User: The target is a tetratricopeptide repeat protein from Oxalobacteraceae: MSRQFTLHLFAAVACALTLSACSTAPAVKSAPPPPSLDELMAKATQAASSGNNEAAMGLWKQAAVEFPADKNPWVRMAQTRYEAGQYGDAIINAQEVLVRDPADKLANSVIAISGLRLSTRALADLSRQNNLSGPLRTESQDLAKLLRESLGETVLVPAPAAAQVRDKPPVRSQRKGQSKTADSSANPFDGLK

The starting design is a 63-residue minibinder: NNSSGAQLNRETVVAEQTEIAKGLADILKNSGDDDARKIARIILAVMLEDILVLIKAVEKSAQ

In silico complex, binder last:
């Protein structure tokens, strides 16, 4: 009679019963791993691309809190505020970029242009109140003249520079010096005389 | 006049923009830094675009 076989069968059955009990105790408080910066930024970009700027802003703010040394959440928030015409908020966000990278050219450009947009908006509102029409027009025209002169008149009024530029200075009456020749011939954007 | 920048009246705002434009024009003429001249030119161009919009708005309000 082979009795050793029955002893091994009994041990195998007891082992199988114990394995079933292990599956009933899952971890109760397993928190998901915190999202990486790249994950937050990618989710924010996806939300912005779908037109959901509120969700995108929320994700960029979360990225800024969790990764406080990184300028990129602030860059995206500044750009989004600027594109929405929210120039005050765009400046605030761009200043946070400069805290993290003082040489950031985009942040400085957002601040400069947003400030100009706000100034012009405020002045246009004041002109509608009829408090400023005469003096504001005069000062604005003087500023426009200064700006045209500084830019060489070429940005707003394309000069027919080819028609004006190659004329030799009148030998008889205008000793303008030949210094204008290069400027006159360069493009229609130089000052029209 | 630097004191006009501290007083928040309507004429002071354009006067402050004029002083900014003068400073940027000086950079455009006199700076040896290519990046500074490029930035100054961009800002001056934006200022001109915006002030022309303002002139139109003021003219419309005067009607």
């Amino acid at each position: 009679m082979s009795r050793q076989f029955t002893l091994h069968l009994f041990a195998a059955v007891a082992c199988a019963l114990t394995l079933s009990a292990c599956s009933t105790a899952p971890a109760v408080k397993s928190a998901p791993p915190p999202p990486s910066l790249d994950e937050l930024m990618a989710k924010a970009t996806q939300a912005a691309s779908s037109g959901n700027n509120e969700a995108a802003m929320g994700l960029w703010k979360q990225a800024a809190v969790e990764f406080p040394a990184d300028k990129n959440p602030w860059v995206r928030m500044a750009q989004t505020r600027y594109e929405a015409g929210q120039y005050g908020d765009a400046i605030i966000n761009a200043q946070e970029v400069l805290v993290r990278d003082p040489a950031d050219k985009l942040a400085n450009s957002v601040i400069a242009i947003s400030g100009l947009r706000l100034s012009t908006r405020a002045l246009a509102d004041l002109s509608r109140q009829n408090n400023l029409s005469g003096p504001l027009r005069t000062e604005s025209q003087d500023l426009a003249k200064l700006l045209r002169e500084s830019l060489g008149e070429t940005v707003l009024v394309p000069a027919p520079a080819a028609a004006q530029v190659r004329d030799k200075p009148p030998v008889r009456s205008q000793r303008k010096g030949q210094s204008k020749t290069a400027d006159s011939s360069a493009n229609p954007f130089d000052g029209l005389k | 006049n630097n004191s006009s920048g501290a007083q928040l009246n309507r004429e002071t705002v354009v006067a402050e923009q004029t002083e900014i434009a003068k400073g940027l024009a000086d950079i455009l003429k006199n700076s040896g830094d290519d990046d500074a001249r490029k930035i100054a030119r961009i800002i001056l161009a934006v200022m001109l675009e915006d002030i022309l919009v303002l002139i139109k708005a003021v003219e419309k309000s005067a009607q």

How does it sit on the target?

Reply: It uses two helices. Helix 2 lays Leu44, Met47, Leu48, Ile51 and Leu54 along a largely nonpolar target surface that includes Leu116, Leu123, Leu143, Leu147 and Leu151, while binder Asp50 forms a salt bridge with target Arg117. On helix 1, Arg10, Glu11, Val13 and Val14 add packing, and Gln17 hydrogen-bonds to target Ser119. All structures and outcomes here are computed, not measured.

User: Does A57L with A62Y strengthen or weaken the complex?

Reply: Neither, by prediction. On helix 2, Leu57 only grazes the target, as alanine does. Tyr62 turns a faint contact with target Ser133 into packing, and binder Glu59 meets target Arg137, without evident benefit. The start remains the running best.

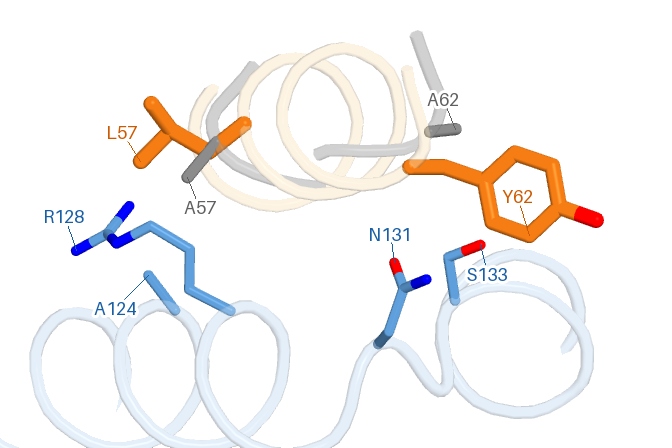
A57L and A62Y near target Ala124, Arg128, Asn131 and Ser133, with old side chains gray, new ones orange and target residues blue. In every panel, a dashed line is a polar contact in that particular model; the description keeps to bonds found in a majority of the models.

User: True or false: with A57E, the binder no longer binds as well as the running best.

Reply: False; it is predicted to bind about as well. Ala57 skims target Ala124 and Ser127, whereas Glu57 forms a salt bridge with target Arg128. Competition from water may limit that pair's value. The mutation is not kept.

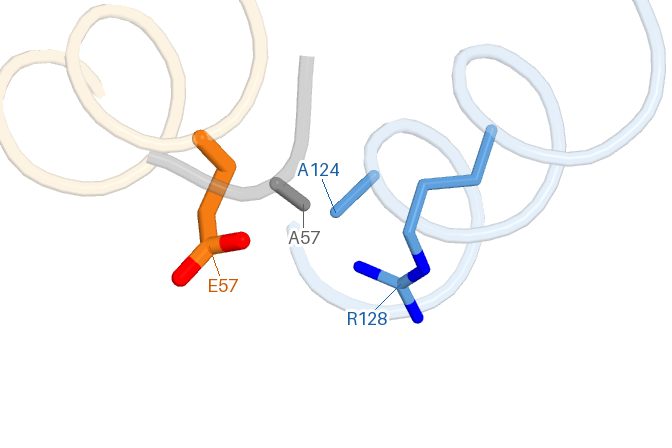
A57E with target Ala124 and Arg128.

User: What's the binding outcome of L28V?

Reply: No meaningful predicted shift. Leu28 on helix 1 only brushes target Ser150, so there seems little to lose when the shorter valine falls out of steady contact. Leucine stays.

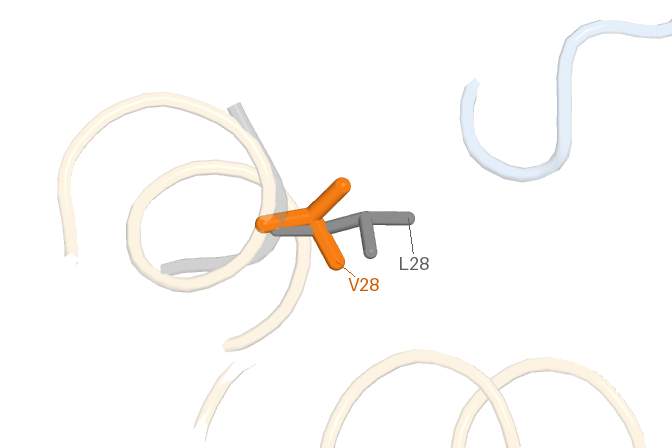
L28V, with no target residue close enough to draw.

User: Does L44E raise, lower or preserve binding?

Reply: It lowers predicted binding sharply. Leu44 on helix 2 rests against target Leu147 and Leu151, while the variant has no reliable bound arrangement. Burying a charge among leucines is probably too costly, and the mutation is dropped.

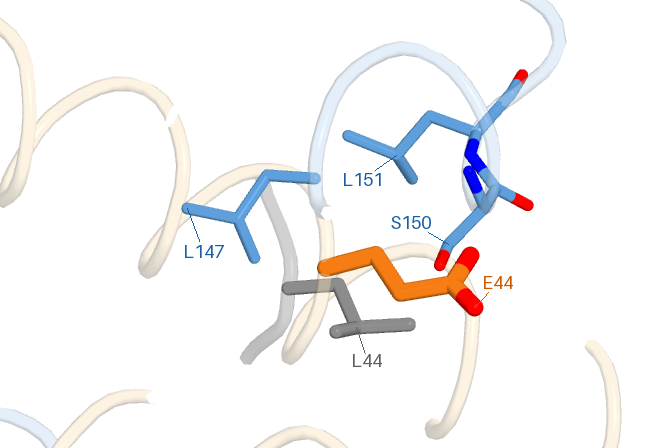
L44E overlaid on the earlier pose, with target Leu147, Ser150 and Leu151.

User: Is the L52Y variant worse at binding than the running best?

Reply: No, they are modelled as comparable. Leu52 on helix 2 hardly reaches target Ala144 and Arg148; tyrosine packs against the first and hydrogen-bonds to the second. Meanwhile, binder Glu11 comes near the like-charged target Glu139, possibly offsetting the gain. Leu52 stays.

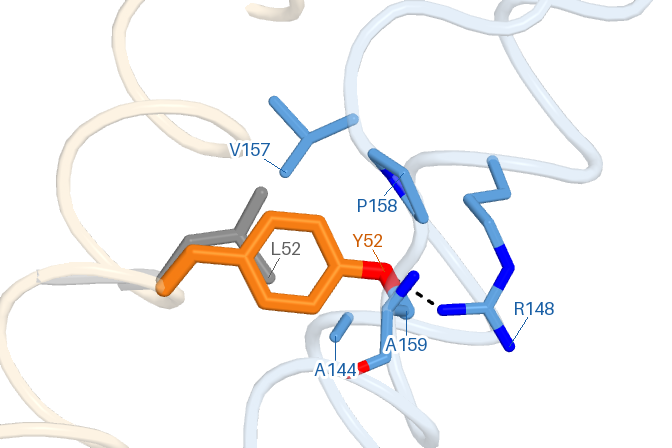
L52Y with target Ala144, Arg148, Val157, Pro158 and Ala159.

User: How would binding shift if the binder took on L44V and L54P?

Reply: It would likely weaken greatly. Binder Leu44 covers target Leu147 and Leu151, and binder Leu54 covers target Leu123 and Ala124, but the variant cannot be placed with confidence. Valine has less reach and proline can disrupt helix 2, so either could be responsible. Neither is kept.

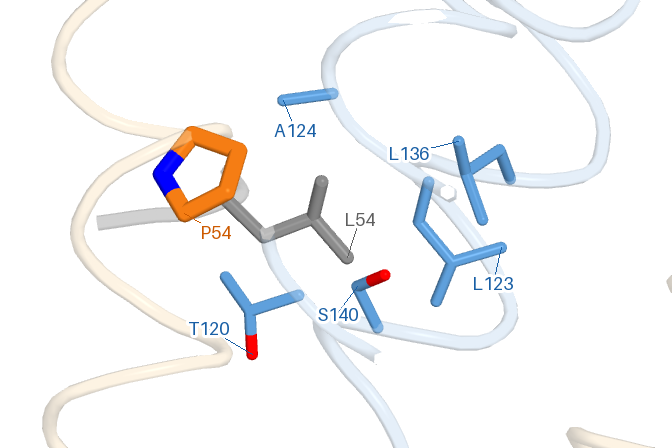
L54P overlaid on the earlier pose, with target Thr120, Leu123, Ala124, Leu136 and Ser140.

User: Does E11R with I42Y strengthen or weaken the complex?

Reply: It strengthens the modelled complex. On helix 1, Glu11 lies against target Pro135, whereas Arg11 forms a salt bridge with target Glu139. On helix 2, Ile42 has no lasting contact, but the larger Tyr42 reaches target Ile113 and Pro188. Charge matching and added packing may both help, though their shares are unknown. This variant becomes the running best.

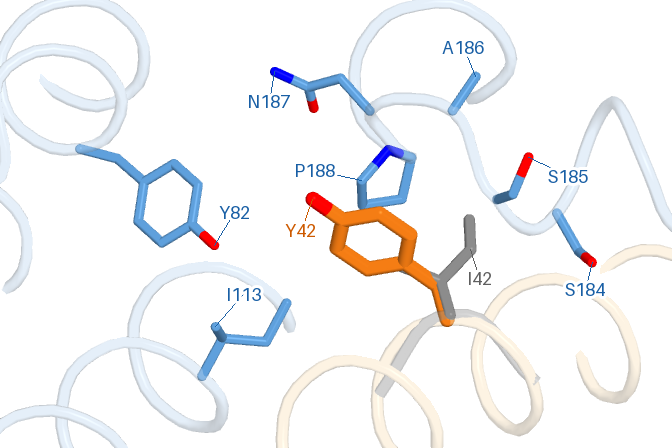
I42Y with target residues including Tyr82, Ile113 and Pro188.

User: True or false: with M47A, the binder no longer binds as well as the running best.

Reply: True, it is predicted to bind less well. Met47 on helix 2 spans target Leu116 and Leu147. Alanine retains only the latter, probably leaving a gap in the nonpolar packing. Methionine stays.

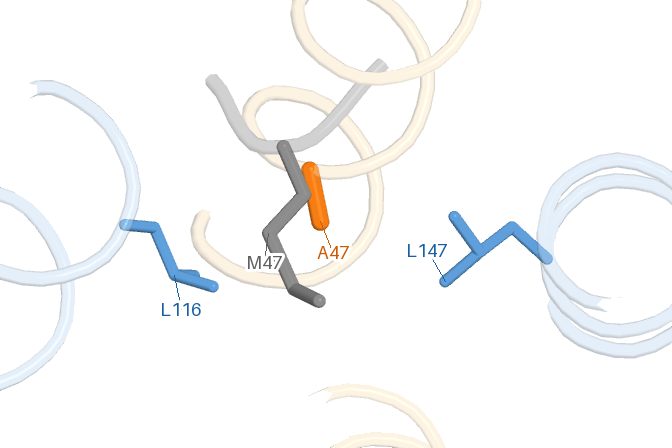
M47A with target Leu116 and Leu147.

User: What's the binding outcome of Q17D with R41Y?

Reply: A large predicted reduction. Gln17 on helix 1 touches target Leu116 and hydrogen-bonds to target Ser119 and Thr120, while Arg41 on helix 2 just skims target Leu151 and Thr154. The variant has no dependable placement. A shorter, charged aspartate may fail to replace those bonds, but the tyrosine could also matter. Both are dropped.

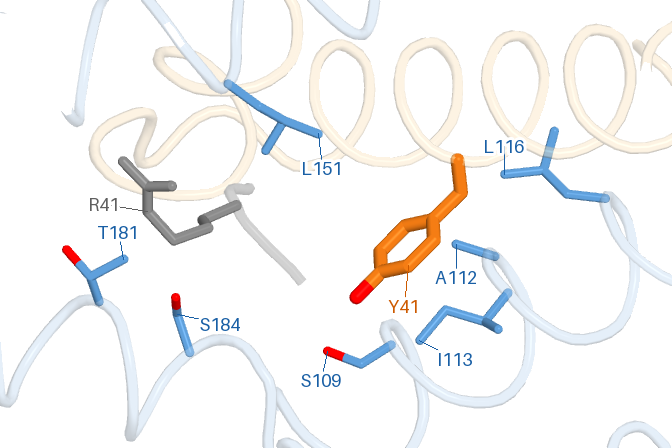
R41Y overlaid on the earlier pose, with target residues including Ile113, Leu116 and Leu151.

User: Indicate whether R10A raises, lowers or preserves binding.

Reply: It raises predicted binding. Arg10 on helix 1 lies against target Leu123 and Leu132; alanine meets target Leu136 instead. Binder Ala6, Arg11 and Ser61 gain contacts with target Leu126, Leu136 and Asn131 respectively, though binder Asp50 loses its packing against target Arg117. Removing a bulky charge from among leucines may let the helix settle closer. R10A joins the running best.

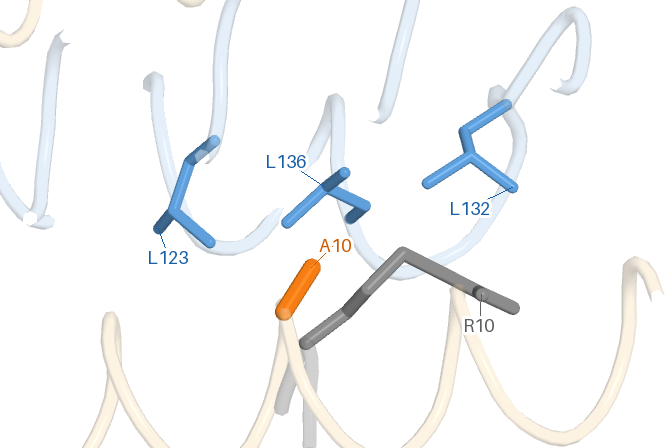
R10A with target Leu123, Leu132 and Leu136.

User: Is the variant with R41V and I55R worse at binding than the running best?

Reply: Yes, far worse by prediction. On helix 2, Val41 loses the hydrogen bond that Arg41 now makes to the backbone of target Leu151. Arg55 keeps isoleucine's contacts with target Ser140 and Gln141 but brings positive charge near target Arg148. The lost bond, repulsion and packing lost elsewhere could all contribute. Neither mutation is kept.

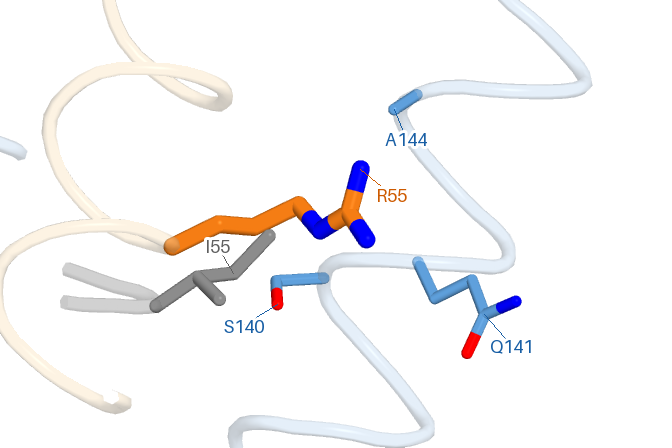
I55R with target Ser140, Gln141 and Ala144.

User: How would binding shift with L28Y?

Reply: It would probably not shift. Binder Leu28 grazes target Ser150 and Thr154, and tyrosine makes equally faint contact with target Ser150 and Leu151. As with valine, the position appears peripheral. Leucine stays.

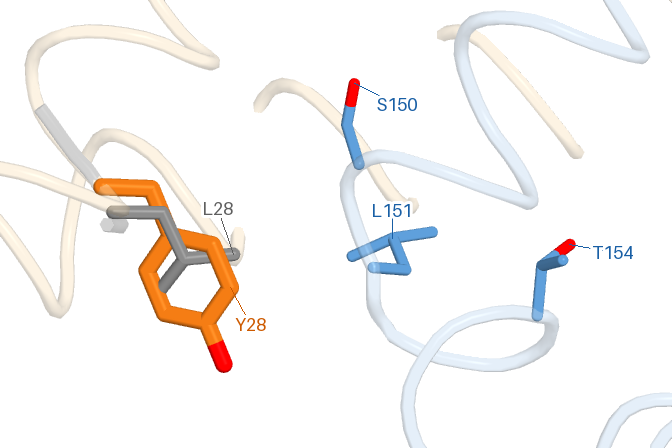
L28Y with target Ser150, Leu151 and Thr154.

User: Does N9I strengthen or weaken the complex?

Reply: It is predicted to strengthen it. Asn9 on helix 1 has no stable partner on the target, whereas isoleucine meets target Leu126, plausibly extending the nonpolar interface. Binder Glu59 also gains a hydrogen bond to target Gln141, while binder Leu54 loses target Ala124. N9I is carried forward.

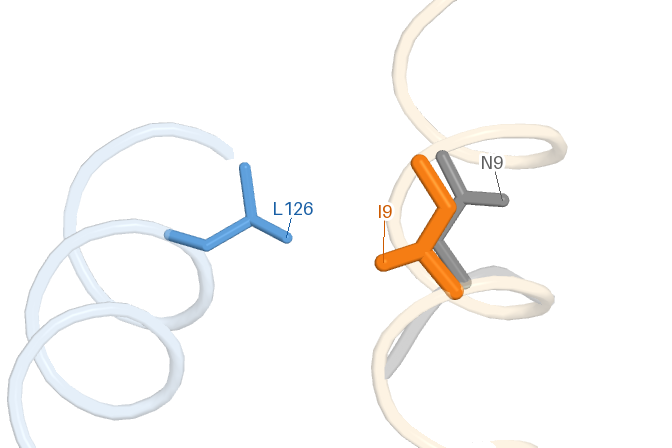
N9I with target Leu126.

User: True or false: with V13Y, the binder no longer binds as well as the running best.

Reply: True, its computed binding is weaker. Val13 on helix 1 sits against target Leu123. Tyrosine keeps that contact, touches target Ser119, and hydrogen-bonds to target Thr120 and the backbone of target Leu116. However, binder Gln17 loses its own bond to that threonine, suggesting that the ring crowds a useful neighbor. Valine stays.

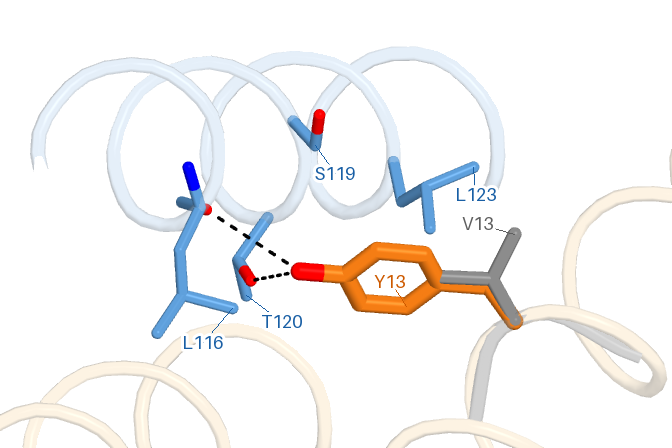
V13Y with target Leu116, Ser119, Thr120 and Leu123.

User: What's the binding outcome of I51Y with I55L?

Reply: No meaningful shift is predicted. On helix 2, Tyr51 keeps target Leu143 but trades target Ser140 and Ala144 for Thr120 and Leu147. Leu55 preserves isoleucine's contacts with target Ser140 and Gln141. Hydrogen bonds appear elsewhere, but binder Ile9 loses target Leu126, so gains and losses may cancel. Neither mutation is kept.

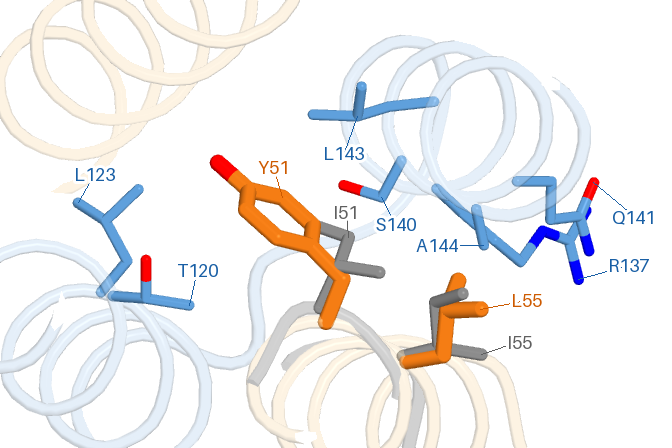
I51Y and I55L with target residues including Thr120, Ser140, Gln141 and Leu143.

User: Which design is best overall?

Reply: The one carrying N9I, R10A, E11R and I42Y, predicted to bind far better than the start: NNSSGAQLIARTVVAEQTEIAKGLADILKNSGDDDARKIARYILAVMLEDILVLIKAVEKSAQ

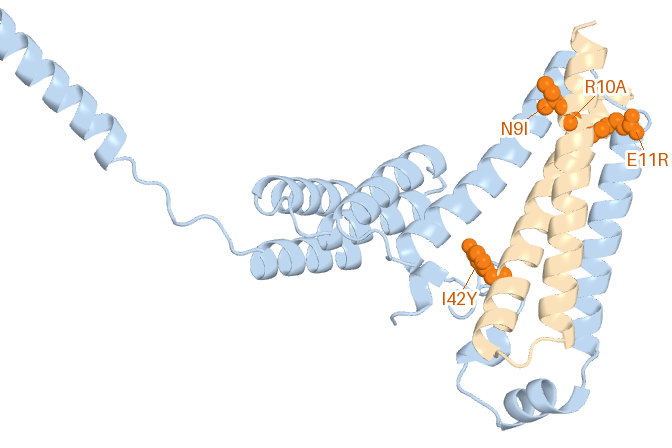
The final complex, with the target pale blue, the binder pale orange and side chains that differ from the start as orange spheres.

User: What does this target want from a binder?

Reply: The predictions favor a nonpolar stripe on helix 2, with Leu44 and a long side chain such as Met47 against the target's leucines, continued by Leu48, Ile51, Leu54, Ile55 and Val58. On helix 1 they favor a hydrophobic residue at 9, a small one at 10 and compact valine over tyrosine at 13. Binder Arg11 and Tyr42 are favored as a pair, facing target Glu139 and Ile113 respectively. The best model also keeps binder Gln17 bonded to target Thr120 and binder Asp50 paired with target Arg117.

The mutations tried at binder positions 28, 52, 57 and 62 offer little. The predictions argue against negative charge at 44 and trimming 47. They also disfavor variants with proline at 54, aspartate at 17 or arginine at 55, although each of those comes with a second mutation that may share the blame.